# Side-chain edits to a minibinder against an alpha/beta hydrolase

This site on an alpha/beta hydrolase posed a mixed chemical problem: prolines, a tyrosine and a leucine offered nonpolar surface, but lay among aspartates and other polar groups that are costly to take out of water. A 74-residue minibinder met them with two helices. All structures and binding effects described here were computed, not measured.

Target sequence: MEHIIFVHSASEQTEHTGSNPLLSTIQAEDYIWHKKSYPRDKGQVYELWVKPLIDSFNEIDDNEPVTLIGHSFGGTVIMKYLTENQVTQPIKQVILIGSPFFGCDEKFSDSNNKLREDAYQFIDVPVTHIQSKDDDRVDIRHQSCWKNAIPDIHLITKENGKHEFHKGIKELNNLLDKSNHS

Starting binder sequence: MELEIEEFFALAEIKRILMRQGGFSAEEVEEAFERDPELLEAGRRFLRRLEEYGGRFPPAETFEAFLERVRAAR

Backbone model:
């Protein structure tokens, strides 16, 4: 069995806001989905958000592969967790969608959300970062910050889609297509 | 570098093996791939051999030959 852990954005989550419109466009029927609710009421706080992520891993058998998908702050949480902790499950890939790199600009500067400077040493799984040039919440220059920290990161830059990608991301289906994995 | 998606995943698997079983750092792997433009294809040949052995490691001399190429490239 293969699993997807999805960590939503820090914005309000309704049928029409946050990450749910993007989620409705994803074709990934061969996966078991783990879509917990993450605590937004205190803002972007890694220490609070990591708890439901740990719960998701605890629900997955040790030998079952996991793909992690994070939207916005959700991707930041995933990367900080994986680079500071060990998980028992095989990680197939990590997909970051519009995720800010903390330390890249003043808007995203809380040191409690930053990756450690040596984070690259702990990354032995494929990481893809997807963002649009017209993202109005996270400057597209954050992709350069991610690339500087993770030199082998796979960057996908879209012309549009804004921060929330309500109409979906066609490349995401290719990444989730199991025939593209060796 | 602009890789096809299949090559991206193959590279990632080669990196994982080199780090976990070959003892290389992430930086050493990156440098090796930058310095040896054919290393990706050498690594893909190694992955095909690994699959032929049912996911078991091929004979030790085949794995050691691949490691020596990585060491020489870094």
């Amino acid at each position: 069995m293969e699993h997807i852990i999805f960590v939503h954005s820090a914005s309000e989550q309704t049928e029409h806001t946050g990450s749910n419109p993007l989620l409705s466009t994803i074709q990934a029927e061969d996966y078991i989905w783990h879509k917990k609710s993450y605590p937004r009421d205190k803002g972007q706080v890694y220490e609070l958000w990591v708890k439901p992520l740990i719960d998701s891993f605890n629900e997955i058998d040790d030998n079952e592969p996991v793909t992690l998908i994070g939207h916005s702050f959700g991707g930041t949480v995933i990367m900080k967790y994986l680079t500071e902790n060990q998980v028992t499950q095989p990680i197939k890939q990590v997909i970051l969608i519009g995720s800010p790199f903390f330390g890249c600009d003043e808007k995203f500067s809380d040191s409690n959300n930053k990756l450690r400077e040596d984070a690259y040493q702990f990354i032995d799984v494929p990481v893809t970062h997807i963002q649009s040039k017209d993202d109005d919440r996270v400057d597209i220059r954050h992709q350069s910050c991610w690339k500087n920290a993770i030199p082998d990161i796979h960057l996908i830059t879209k012309e549009n889609g804004k921060h929330e990608f309500h109409k979906g991301i066609k490349e995401l289906n290719n990444l989730l297509d199991k025939s593209n994995h060796s | 570098m602009e890789l096809e998606i299949e090559e991206f995943f193959a590279l990632a698997e080669i990196k994982r093996i080199l780090m976990r079983q070959g003892g290389f750092s992430a930086e050493e792997v990156e440098e090796a791939f930058e310095r040896d433009p054919e290393l990706l294809e050498a690594g893909r040949r190694f992955l095909r051999r690994l699959e032929e052995y049912g996911g078991r490691f091929p004979p030790a001399e085949t794995f050691e030959a691949f490691l020596e190429r990585v060491r020489a490239a870094r």

## Tyrosine in place of Phe8, glutamate in place of Lys15, leucine in place of Ala26

Swapped into the starting design, these edits were predicted to impair binding severely. The binder's Phe8 had rested on target Pro126 and His154, and its Ala26 on target Tyr120. Its Lys15 had made a hydrogen bond to the backbone of target Ile123 and a salt bridge with Asp152, which glutamate would probably repel. The variant could not be placed reliably, no single edit could be blamed, and all were dropped.

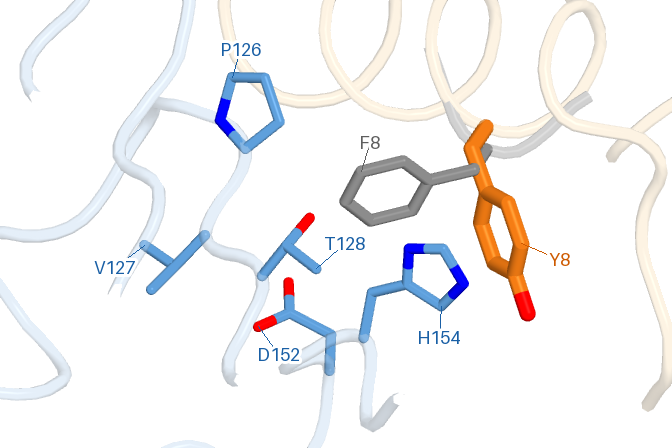
Tyrosine (orange) in place of Phe8 (gray), laid onto the earlier pose near target Pro126 and His154 (blue). The close-ups each come from a single predicted structure, whose polar contacts are dashed; the text counts only contacts that most of the models share.

## Proline in place of Glu6, glycine in place of Ala12, glutamate in place of Arg16

With these edits in place, predicted binding was far weaker than for the starting design, which was retained. On the binder's first helix, Glu6 had only grazed the target, while Ala12 had touched target Pro126 and Arg16 target Asp124. No dependable pose emerged. Proline and glycine may have destabilized the helix, and glutamate may have repelled Asp124, but these effects were not separable.

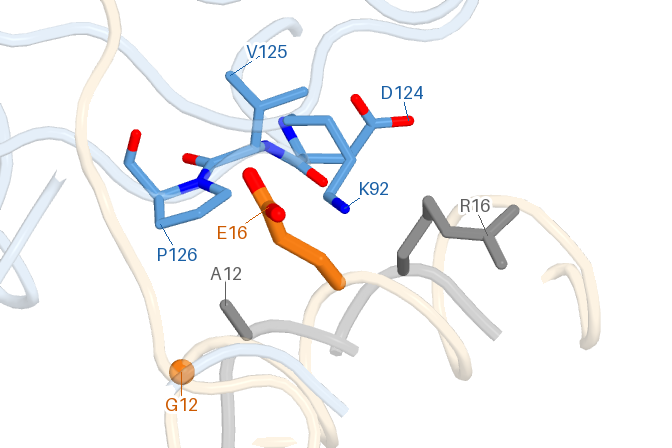
Glutamate in place of Arg16 and glycine in place of Ala12, laid onto the earlier pose near target Asp124 and Pro126.

## Arginine in place of Glu30

Taken on its own, this edit appeared to favor binding strongly in the prediction, and it was carried forward. From the second helix, both side chains lay against target Pro151, while the binder's Arg16 lost its packing on target Asp124. The contacts did not explain the gain, though removing a negative charge near target Asp152 may have helped.

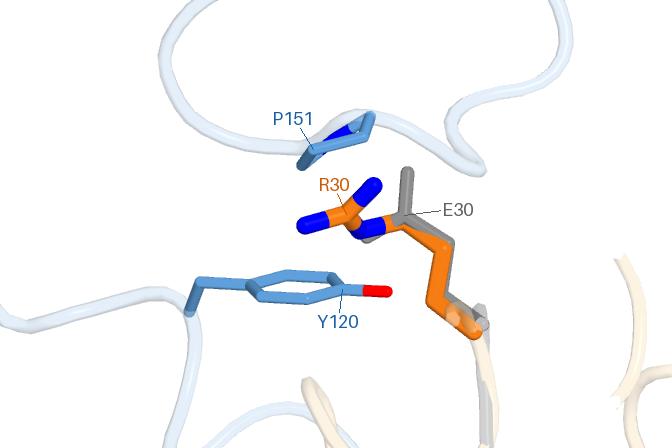
Arginine in place of Glu30, beside target Tyr120 and Pro151.

## Leucine in place of Ile5, glycine in place of Arg16, phenylalanine in place of Arg30

This variant's affinity was estimated to be higher than that of the best design so far, and all three edits were kept. Leu5 preserved isoleucine's contacts with target Asn174 and Leu175 and also reached Asn180, as did the binder's Phe9. Phe30 covered target Asp152 as well as Pro151, while Gly16, like the arginine, hardly met target Asp124. An aromatic face generally suits a proline ring, but no edit could be credited alone.

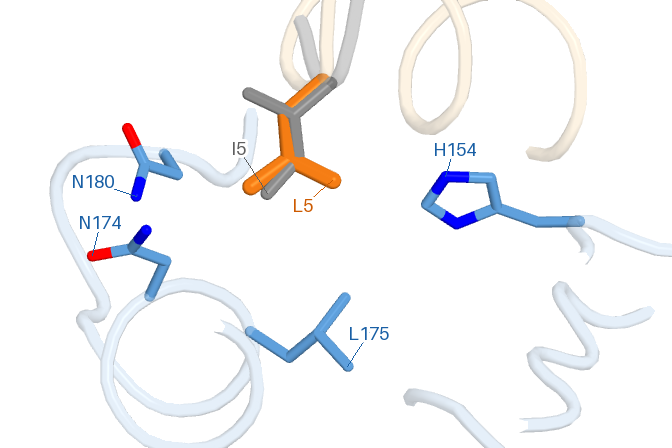
Leucine in place of Ile5, beside target Asn174, Leu175 and Asn180.

## Histidine in place of Met19

Introduced into the best design so far, histidine sharply impaired predicted binding and was not kept. Met19 had lain against target Ile123 and Asp124, and the variant had no reliable placement. A rigid, polar ring probably could not follow this loop as the flexible methionine had.

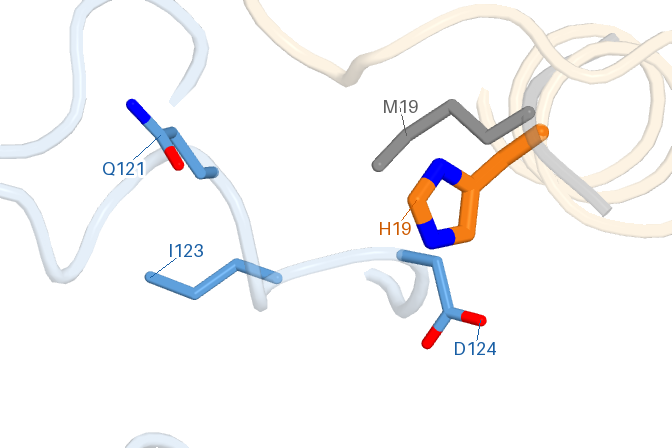
Histidine in place of Met19, near target Ile123 and Asp124.

## Methionine in place of Ala26

With methionine here, modelled binding was much weaker than for the best design so far, so alanine stayed. Its methyl group had sat against target Tyr120, whereas the variant's position on the target was uncertain. The second helix may have approached too closely to admit a long side chain.

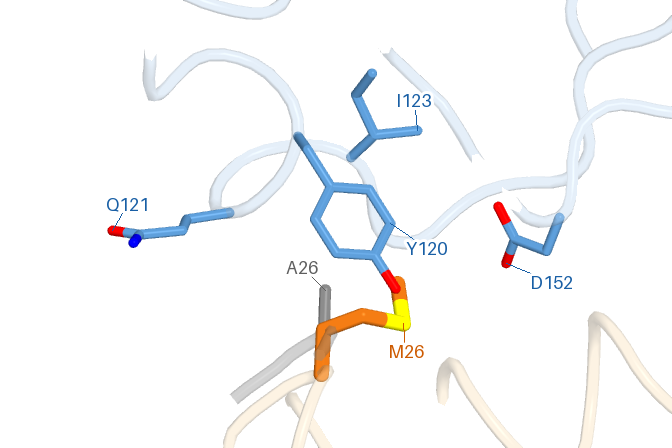
Methionine in place of Ala26, near target Tyr120 and Ile123.

## Isoleucine in place of Glu27

By itself, this edit appeared binding-neutral in the prediction and was not adopted. Isoleucine leaned on target Tyr120 as glutamate had, and the binder's Lys15 gained a hydrogen bond to that tyrosine. The charge at position 27 therefore seemed dispensable.

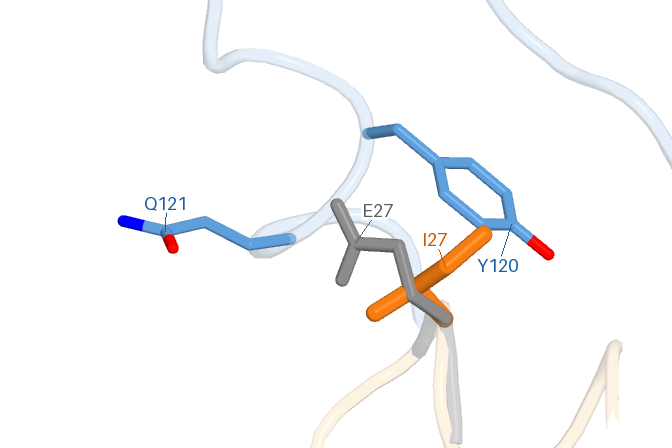
Isoleucine in place of Glu27, beside target Tyr120 and Gln121.

## Leucine in place of Ala26

The leucine variant's affinity was estimated to be far below that of the best design so far, and it was set aside. Alanine's fit against target Tyr120 gave way to an unresolved pose. Like methionine, leucine is nonpolar and favors helices, so bulk was the likely problem.

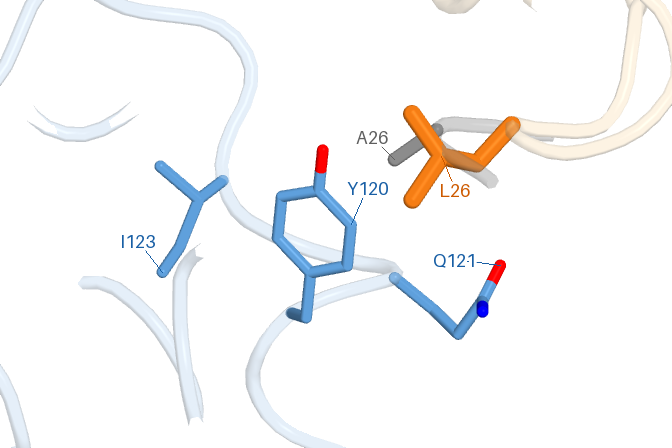
Leucine in place of Ala26, near target Tyr120 and Gln121.

## Alanine in place of Phe8

Swapped into the best design so far, alanine was predicted to weaken binding greatly and was discarded. The phenyl ring had spanned target Pro126 and His154, and without it no trustworthy complex emerged. A methyl group was presumably too small to cover that surface.

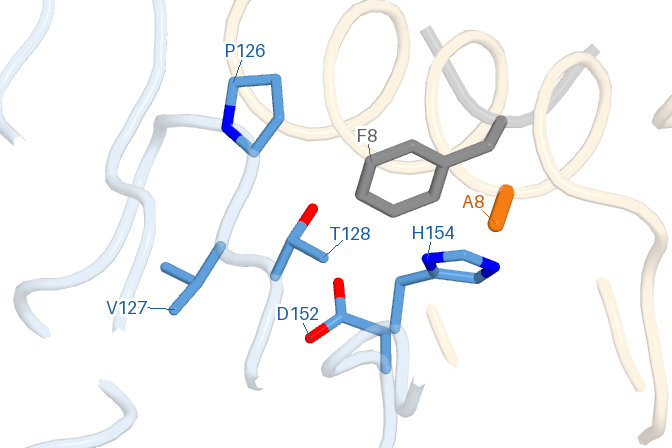
Alanine in place of Phe8, near target Pro126 and His154.

## Asparagine in place of Phe8

With asparagine here, computed binding was far weaker than for the best design so far, and phenylalanine remained. The pose was again uncertain. A short, polar amide seemed a poor substitute for a broad ring against target Pro126 and His154.

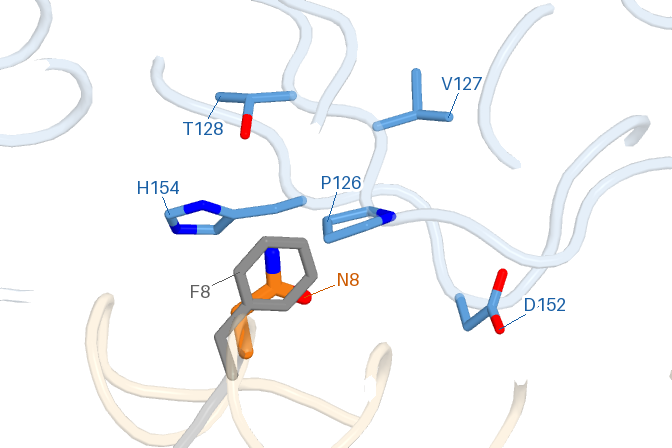
Asparagine in place of Phe8, near target Pro126 and His154.

## Tyrosine in place of Leu11

Taken alone, tyrosine appeared to favor binding in the model, and it joined the best design so far. Leu11 had made no consistent contact, whereas Tyr11 lay against target Asp152 and hydrogen-bonded to it. The binder's Lys15 also gained a hydrogen bond to target Tyr120, although its Leu5 lost touch with target Asn180. Tyrosine's reach and its hydroxyl, a good donor to a carboxylate, plausibly explained the gain.

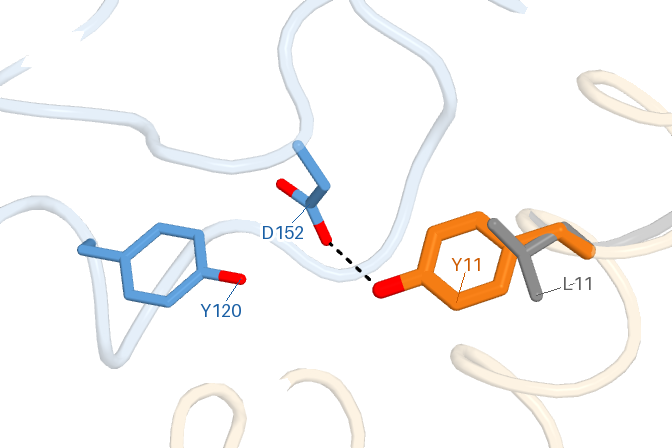
Tyrosine in place of Leu11, beside target Tyr120 and Asp152.

## Glutamine in place of Phe8, tyrosine in place of Met19, threonine in place of Ala26

This variant's affinity was estimated to be much lower than that of the best design so far, and its edits were dropped. The replaced residues had covered target Pro126, His154, Ile123, Asp124 and Tyr120, and no credible pose remained. Each position had been sensitive to single edits, so any could have contributed.

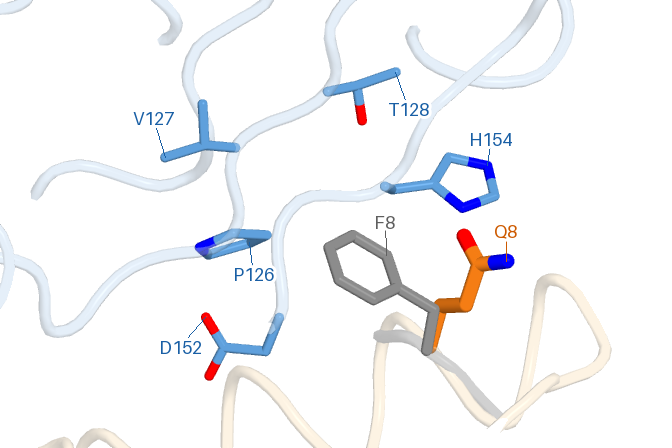
Glutamine in place of Phe8, laid onto the earlier pose near target Pro126 and His154.

## Arginine in place of Gly16

Restored to the best design so far, arginine left predicted binding essentially unaltered, and glycine stayed. Glycine had skimmed target Asp124, and arginine only brushed that residue and Ile91. The binder's Met19 lost contact with target Ile123, and its Arg20 lost a hydrogen bond to the Asp124 backbone. Position 16 seemed peripheral.

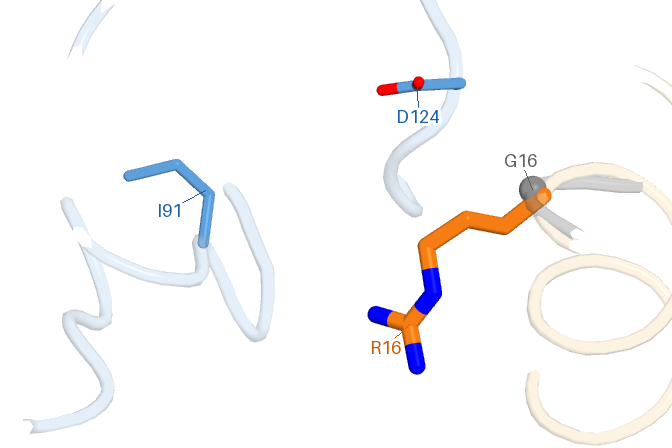
Arginine in place of Gly16, near target Ile91 and Asp124.

## Asparagine in place of Phe9

With this edit, predicted binding was weaker than for the best design so far, so it was not kept. Phe9 had touched target Gln93, Pro126, Leu175, Asn180 and His181. Asparagine offered only a hydrogen bond to His181, and the binder's Lys15 lost its bond to target Tyr120. The new polar contact apparently could not replace broad packing.

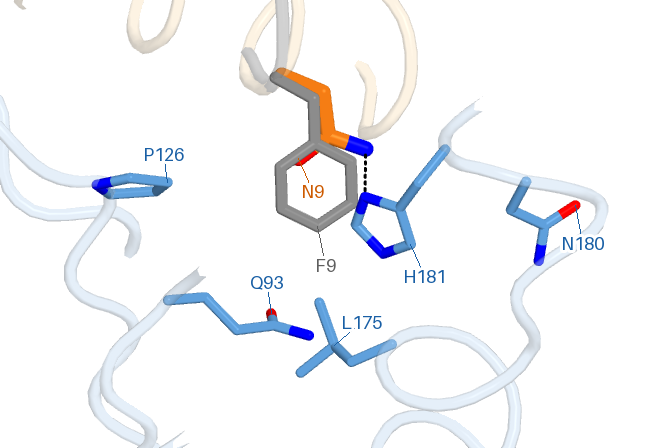
Asparagine in place of Phe9, near target Gln93, Pro126 and His181.

## Glutamate in place of Ala12

On its own, glutamate appeared neutral for computed binding and was not adopted. It kept alanine's contact with target Pro126 but brought a like charge near Asp152, and the binder's Lys15 lost its hydrogen bond to the backbone of target Ile123. The contacts did not explain why this cost so little.

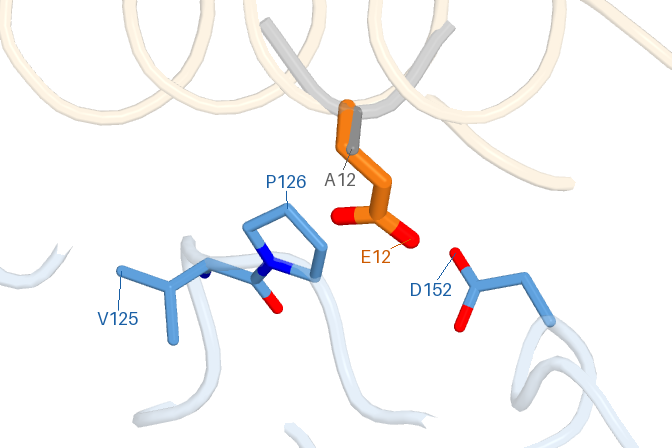
Glutamate in place of Ala12, near target Pro126 and Asp152.

## The final design and what this target wanted

The best design overall carried leucine in place of Ile5, tyrosine in place of Leu11, glycine in place of Arg16 and phenylalanine in place of Glu30. It was predicted to bind far better than the start, with a confidently modelled interface.

Final binder sequence: MELELEEFFAYAEIKGILMRQGGFSAEEVFEAFERDPELLEAGRRFLRRLEEYGGRFPPAETFEAFLERVRAAR

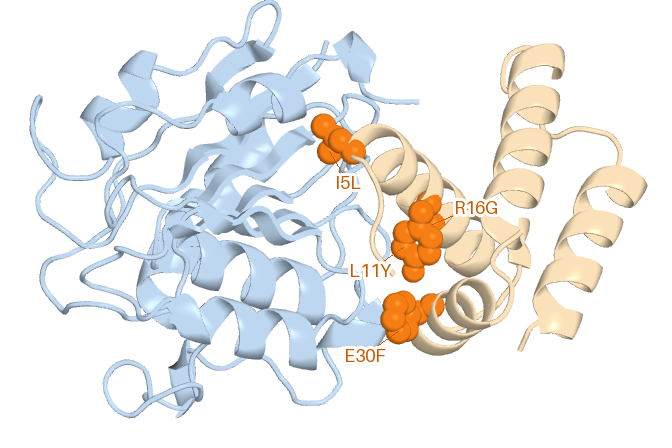
The final complex, with the target pale blue, the binder pale orange and side chains that differ from the start as orange spheres.

The predictions favored phenylalanines at binder positions 8 and 9 around target Pro126, a flexible methionine at 19 against target Ile123 and Asp124, and a small alanine at 26 against target Tyr120. In the preferred design, the binder's Tyr11 and Lys15 supplied a hydrogen-bond donor and a positive charge to target Asp152, while its Arg20 paired with target Asp124. Leucine at 5 and phenylalanine at 30 were favored only as part of a group of edits, and positions 12, 16 and 27 tolerated the single edits tried. The predictions argued against bulk at 26, small or polar replacements for the ring at 8, asparagine at 9, histidine at 19 and glutamate at 30.